Mutating a nanobody against a RelE/ParE family toxin

A glutamate on a strand of the target offers its negative charge to the starting nanobody, in a site where acidic side chains lie beside serine, threonine and isoleucine. The target is a type II toxin-antitoxin system RelE/ParE family toxin from Actinomycetes, or possibly one domain of it. Every structure and effect described here is a prediction, and none rests on a binding measurement.

Target sequence: MIVSSTDSKLAKQASDAKEAQKQLGRDLAKGLHNRVKQIEAAESIADLLIGLGKWEGLVGDRKGTYSCRLTANWRLIVEFSEDEKEADLIEIEDYHKK

Starting nanobody sequence: QVQLVESGGGSAQPGGSLRLSCAVSGSNFKILTMGWFRQAPGKQRELVARIGRAEPMINYADSVKGRFTISRDNGWNTVYLQSNSLKPEDSAVYYCNVRARSLVIRRLLDYWGQGTQVTVSS

Predicted starting complex, target first:
């Protein structure tokens, strides 16, 4: 899939490893890089759901978005286009539980 | 809302060039990607080129690689397609596409222009 972000800071961090490490620190930047590479290699959401990163569809008022693990305490929130060819990185979220 | 206005279409001879432009206007959205699709009579609409916000997420159809170049301005107000070495097979209606997050409904949506005709003489 093509990975981008409607958040300009996240878009820069997703494409620039030095910028990601500077702004997020080593562990979170590595997690982001691993998930971005995974999404780039995926042809569908189904590929992600069976892969590493604890991908799950969110519910309620966040239905239609997905969560994946960056580190023990941090998640990446993503929305995919209807044709499943593009991903929007929405935010990095502090997530104590799950 | 998002409005898309294509320009720069027209006729060319084989080996010629055209530069397509798409002006993007409106409010309450954030652009994810911009691109160009085309549709010839009796065929399905196909991706020609797409550009994303991340550096540089550019995708070309195999049939246009090396001949066409997609670009955009810094403000994401205009996307361009420089179409060089044109062939009769490139004759189609070219559609500007913007994939953007609506800040109102908080979803990714596809927005389409009305299309501009490109005709490459045989």
């Amino acid at each position: 899939m093509i990975v981008s972000s409607t958040d300009s800071k996240l878009a820069k961090q997703a494409s620039d490893a030095k910028e990601a490490q500077k702004q997020l620190g080593r562990d979170l930047a590595k997690g982001l890089h691993n998930r971005v590479k995974q999404i780039e290699a995926a042809e569908s959401i189904a590929d992600l759901l069976i892969g590493l990163g604890k991908w799950e569809g969110l519910v309620g008022d966040r239905k239609g978005t997905y969560s994946c693990r960056l580190t023990a305490n941090w998640r990446l929130i993503v929305e995919f286009s209807e044709d499943e060819k593009e991903a929007d990185l929405i935010e990095i979220e502090d997530y104590h539980k799950k | 809302q998002v409005q898309l206005v294509e320009s720069g279409g027209g006729s060319a001879q084989p080996g010629g060039s055209l530069r397509l432009s798409c002006a993007v206007s409106g409010s309450n959205f954030k652009i994810l990607t911009m691109g160009w699709f085309r549709q010839a009579p009796g065929k399905q609409r196909e991706l020609v080129a797409r550009i994303g916000r991340a550096e540089p997420m550019i995708n070309y159809a195999d049939s246009v690689k090396g001949r066409f170049t997609i670009s955009r301005d810094n403000g994401w107000n205009t996307v361009y397609l420089q179409s060089n070495s044109l062939k009769p097979e490139d004759s189609a209606v070219y559609y500007c596409n913007v994939r953007a997050r609506s800040l109102v409904i908080r979803r990714l949506l596809d927005y389409w222009g009305q299309g501009t005709q490109v005709t490459v003489s045989s």

Residues are numbered sequentially along each chain, not by an antibody scheme. The glutamate is the target's Glu86, which takes a hydrogen bond from the binder's Thr33 and forms salt bridges with its Arg50 and Arg99. Nearby, the binder's Leu32 rests against target Ser4, Ser5, Thr6 and Asp88, while its Arg101 pairs with target Glu79 and Asp88. Each mutant is compared with the parent, meaning the best design so far.

The first mutant has tyrosine in place of Leu32, in the binder's CDR1, and it scores far below the parent. Leucine lies snugly along the target's Ser4 to Thr6 and Asp88, whereas the tyrosine mutant has no reliable modelled pose. A long, rigid ring may be too much for this space.

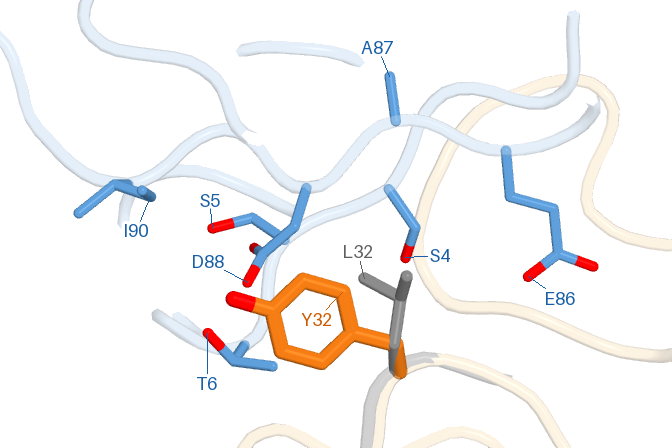
Tyrosine in place of Leu32 near target Ser4, Thr6 and Asp88, with the old side chain gray, the new one orange and target residues blue. Each close-up shows one of several predicted models, with close polar atoms joined by dashes; the discussion ignores those that don't recur across predictions.

Isoleucine in place of Glu55, in CDR2, is predicted to be beneficial. The glutamate has no lasting contact with the target, but isoleucine settles against Ser15 on a target helix. The gain probably comes from added packing, and shedding a negative charge near an acidic site may also help. This mutant becomes the parent.

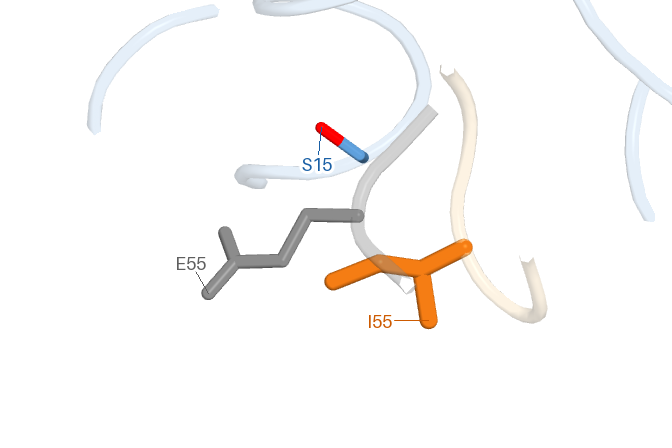
Isoleucine in place of Glu55, beside target Ser15.

With isoleucine in place of Leu32, predicted affinity is much lower. The parent's leucine keeps its packing and also makes a backbone hydrogen bond to target Ser4, while the mutant cannot be placed with confidence. These side chains are equal in size and both hydrophobic, so shape seems to matter: isoleucine branches closer to the backbone.

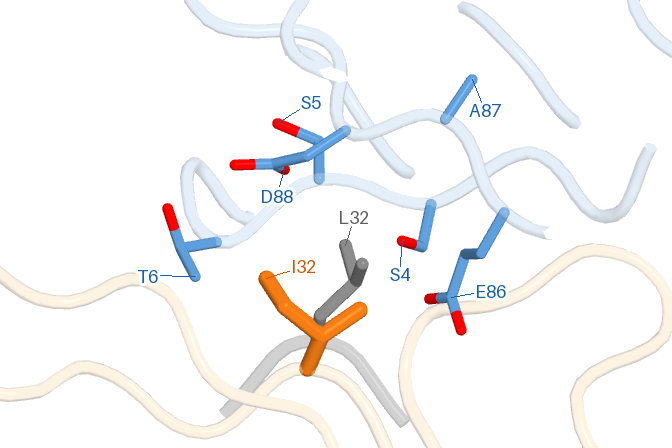
Isoleucine in place of Leu32, among target Ser4, Ser5, Thr6 and Asp88.

Serine in place of Arg101, in CDR3, is predicted to be strongly deleterious. Arginine forms salt bridges with target Glu79 and Asp88 and leans on Ile90. Serine has neither the charge nor the length to do this, which may be why no dependable pose emerges.

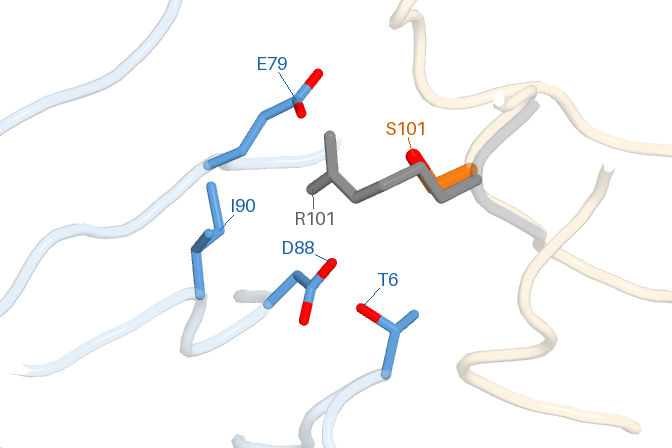
Serine in place of Arg101, with target Glu79, Asp88 and Ile90.

A mutant with asparagine in place of Leu32 scores well below the parent, by a large margin. Leucine's fit against target Ser4 to Thr6 gives way to an uncertain pose. Asparagine branches at the same point as leucine but is polar, suggesting that a similar outline is not enough.

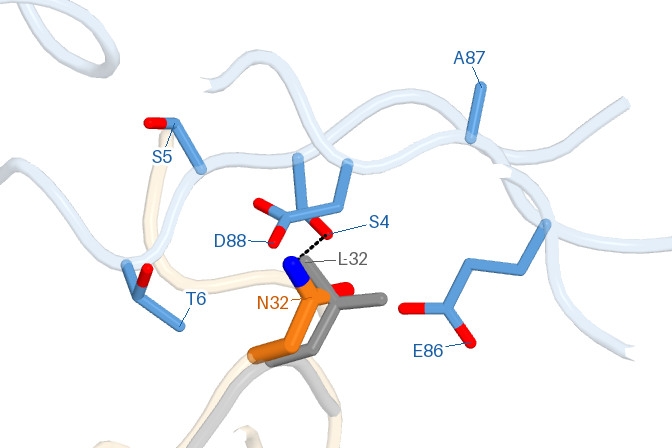
Asparagine in place of Leu32, near target Ser4, Thr6 and Asp88.

Phenylalanine in place of Leu32 also gives a much lower predicted affinity. No trustworthy arrangement replaces leucine's contacts with target Ser4, Ser5, Thr6 and Asp88. Since phenylalanine is tyrosine without the hydroxyl, the ring itself appears to be a poor match.

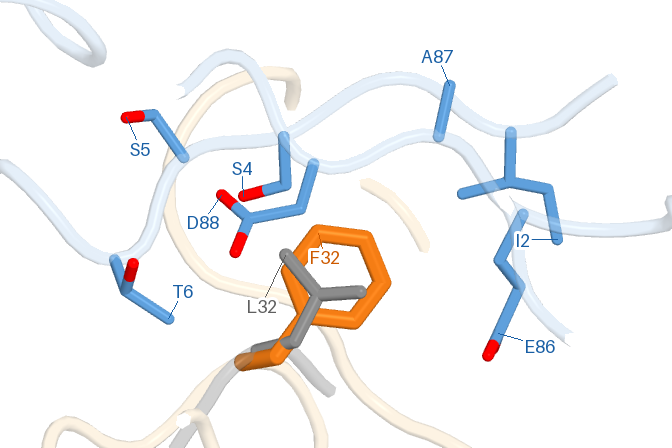
Phenylalanine in place of Leu32, with target Ile2, Ser4, Thr6 and Asp88.

Histidine in place of Arg101 scores far below the parent and leaves the pose unresolved. Histidine is shorter than arginine and mostly uncharged at neutral pH, so it is unlikely to reproduce the salt bridges to target Glu79 and Asp88.

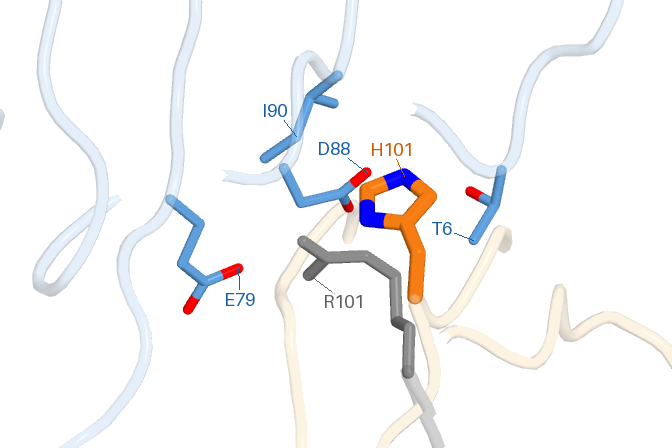
Histidine in place of Arg101, near target Glu79, Asp88 and Ile90.

Predicted affinity is higher with tyrosine in place of Met57, in CDR2. Methionine touches target Val3 in the starting design but has no steady partner in the current parent. Tyrosine packs against target Ile2 and hydrogen bonds to Glu86, making use of both a nonpolar ring and a polar tip. That seems to outweigh the loss of a hydrogen bond between binder Arg53 and target Ser8. The mutation joins Ile55 in the new parent.

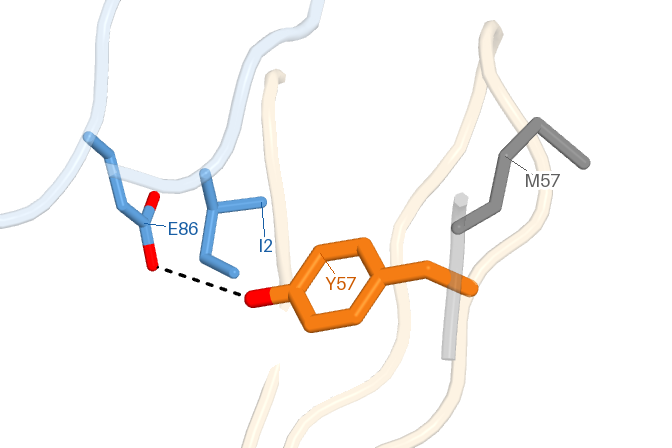
Tyrosine in place of Met57, with target Ile2 and Glu86.

Proline in place of Leu32 is predicted to be highly deleterious. Where leucine covers target Ser4 to Thr6 and Asp88, the mutant yields no convincing pose. Proline reaches less far and constrains the backbone, and either property could disturb the fit of CDR1.

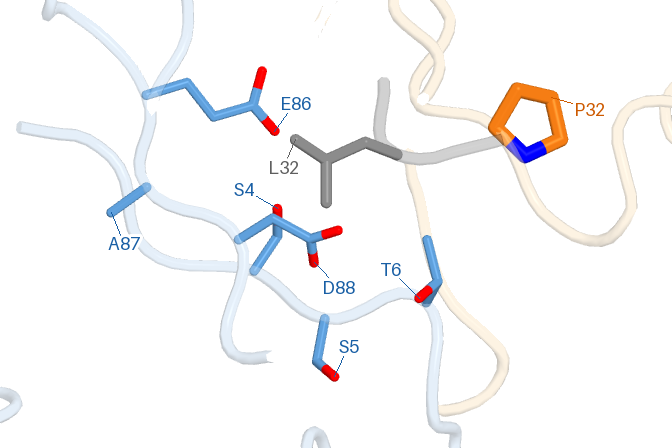
Proline in place of Leu32, near target Ser4, Ser5, Thr6 and Asp88.

With isoleucine in place of Arg101, the design scores far below the parent. In this parent, arginine lies against target Thr6 and Ile90 and pairs with Glu79; the mutant's placement is uncertain. Isoleucine offers nonpolar surface but no charge, so hydrophobicity alone apparently cannot replace arginine.

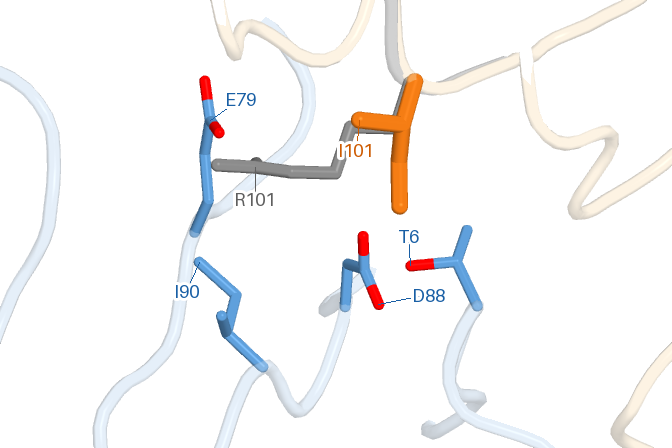
Isoleucine in place of Arg101, with target Thr6, Glu79, Asp88 and Ile90.

Glutamine in place of Leu108, in CDR3, sharply lowers predicted affinity. Leucine makes a backbone hydrogen bond to target Glu79 and nestles against Glu79, Ser81 and Asp88, while the mutant has no reliable pose. Glutamine could in principle make the same backbone bond, so the likelier loss is nonpolar packing. Even charged residues have carbon stems that a leucine can cover.

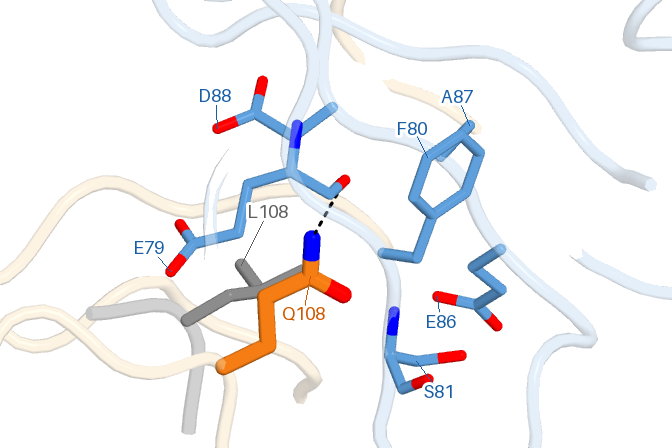
Glutamine in place of Leu108, beside target Glu79, Ser81 and Asp88.

Serine in place of Thr33, in CDR1, scores far above the parent. Both residues hydrogen bond to target Glu86, but serine, lacking threonine's methyl group, no longer packs against it. The binder's Leu32 and Tyr57 now do so instead, while its Arg50 loses the salt bridge to Glu86. Removing the methyl may let these neighbours close in around the glutamate, though the contacts do not fully explain so large a gain. Ser33 is carried forward with Ile55 and Tyr57.

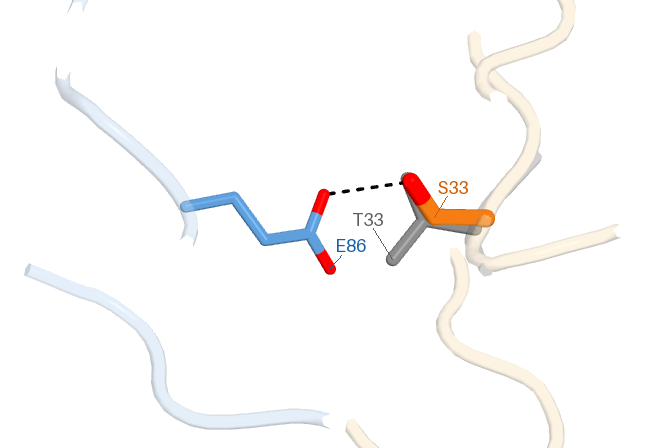
Serine in place of Thr33, next to target Glu86.

On this new parent, asparagine in place of Arg101 is predicted to be strongly deleterious. Arginine bridges to target Glu79 and Asp88 and packs against Thr6, Glu79 and Ile90, whereas asparagine only grazes Thr6, Glu79 and Asp88. Other binder residues lose their hold too: Ile55 on target Ser15, Arg107 on Glu79 and Leu108 on Asp88. The arginine thus seems to steady the wider interface.

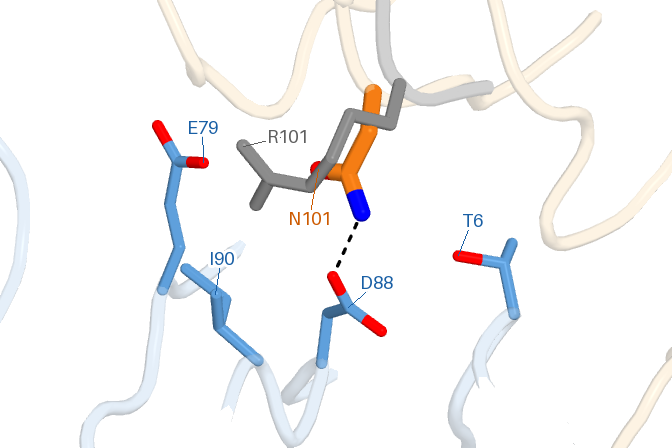
Asparagine in place of Arg101, with target Thr6, Glu79 and Asp88.

Histidine in place of Arg101, now alongside Tyr57 and Ser33, again gives a far lower predicted affinity. Arginine's salt bridges are replaced by glancing contact with target Thr6, Glu79 and Asp88, and binder Ile55, Arg107 and Leu108 lose the same contacts as with asparagine. Improvements elsewhere do not appear to relax the need for reach and charge here.

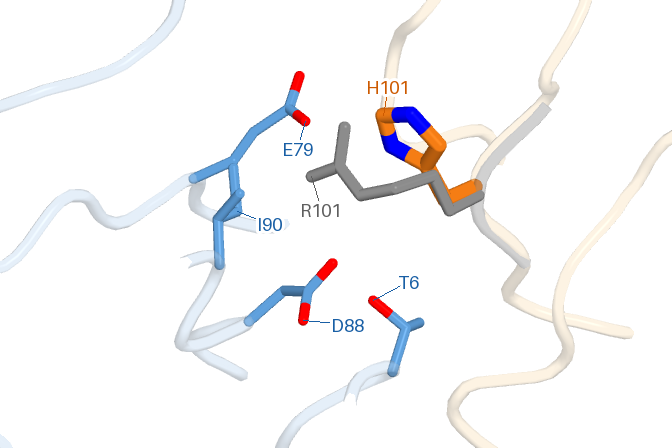
Histidine in place of Arg101, among target Thr6, Glu79, Asp88 and Ile90.

Methionine in place of Tyr57, a return to the starting residue, scores below the parent. Tyrosine's packing on target Ile2 and Glu86 disappears along with its hydrogen bond to Glu86, and methionine finds no consistent contact. The reversal supports the view that tyrosine still contributes with Ser33 present, so the parent keeps it.

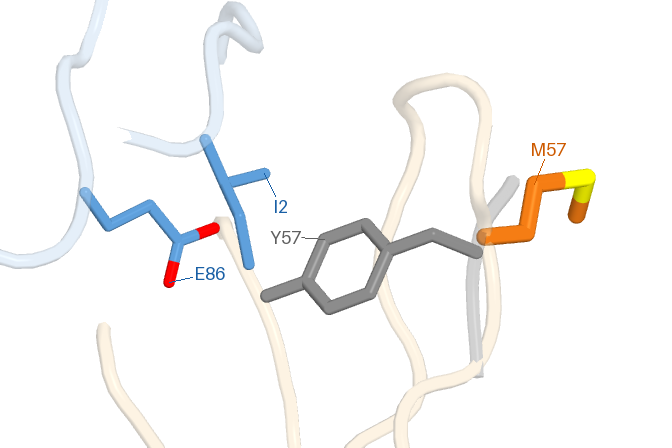
Methionine in place of Tyr57, near target Ile2 and Glu86.

Glycine in place of Arg99, in CDR3, is predicted to be severely deleterious. Arginine forms salt bridges with target Asp83 and Glu86 and rests against Ser81 and Glu86; the glycine mutant has no dependable pose. Glycine removes the side chain and loosens the backbone at once, so lost charge, lost packing and added flexibility may all play a part.

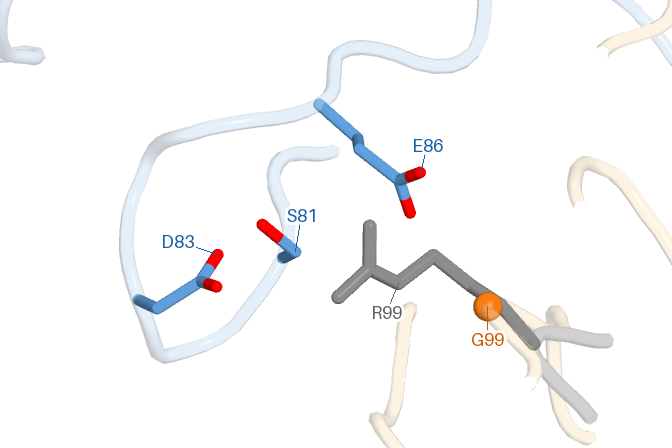
Glycine in place of Arg99, with target Ser81, Asp83 and Glu86.

Asparagine in place of Leu32, tested on the Ser33 parent, scores far below it. This time the asparagine is modelled with hydrogen bonds to target Ser4 and Asp88, replacing leucine's broad packing across Ser4 to Thr6, Glu86 and Asp88. Binder Ile55 also loses touch with target Ser15, and Tyr57 stops packing on Glu86. New hydrogen bonds seem poor compensation for a well-fitted nonpolar side chain, perhaps because polar groups must give up water to form them.

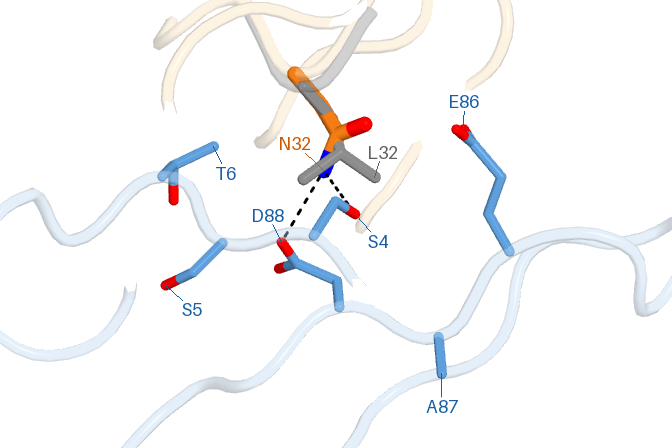
Asparagine in place of Leu32, with target Ser4, Thr6, Glu86 and Asp88.

The best design overall carries serine in place of Thr33, isoleucine in place of Glu55 and tyrosine in place of Met57. It scores far above the starting nanobody, and its interface is predicted with confidence.

Final nanobody sequence: QVQLVESGGGSAQPGGSLRLSCAVSGSNFKILSMGWFRQAPGKQRELVARIGRAIPYINYADSVKGRFTISRDNGWNTVYLQSNSLKPEDSAVYYCNVRARSLVIRRLLDYWGQGTQVTVSS

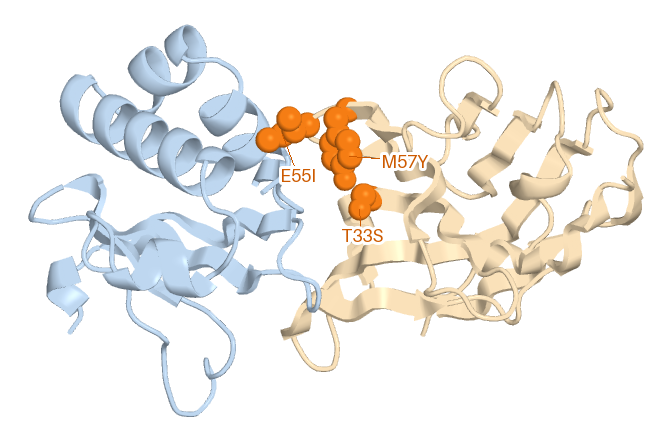
The whole final complex, with the target pale blue, the binder pale orange and the side chains that differ from the start as orange spheres.

Against this target, the predictions favor long, positively charged side chains facing the acidic residues: binder Arg101 for target Glu79 and Asp88, and Arg99 for Asp83 and Glu86. They also favor leucine at binder position 32, against target Ser4 to Thr6, and at 108, against Glu79, Ser81 and Asp88. Around target Glu86, the preferred partners are a small hydroxyl side chain at 33 and a tyrosine at 57 that also reaches Ile2. At 55, nonpolar isoleucine is favored over glutamate, and in the final model it meets target Ser4, Ala11 and Ser15.

The predictions argue against shorter, uncharged replacements for either arginine, polar amides for either leucine, and aromatic rings, isoleucine or proline at 32. Binder Asp110 remains close to the like-charged target Glu82, a possible liability that none of these mutants tests.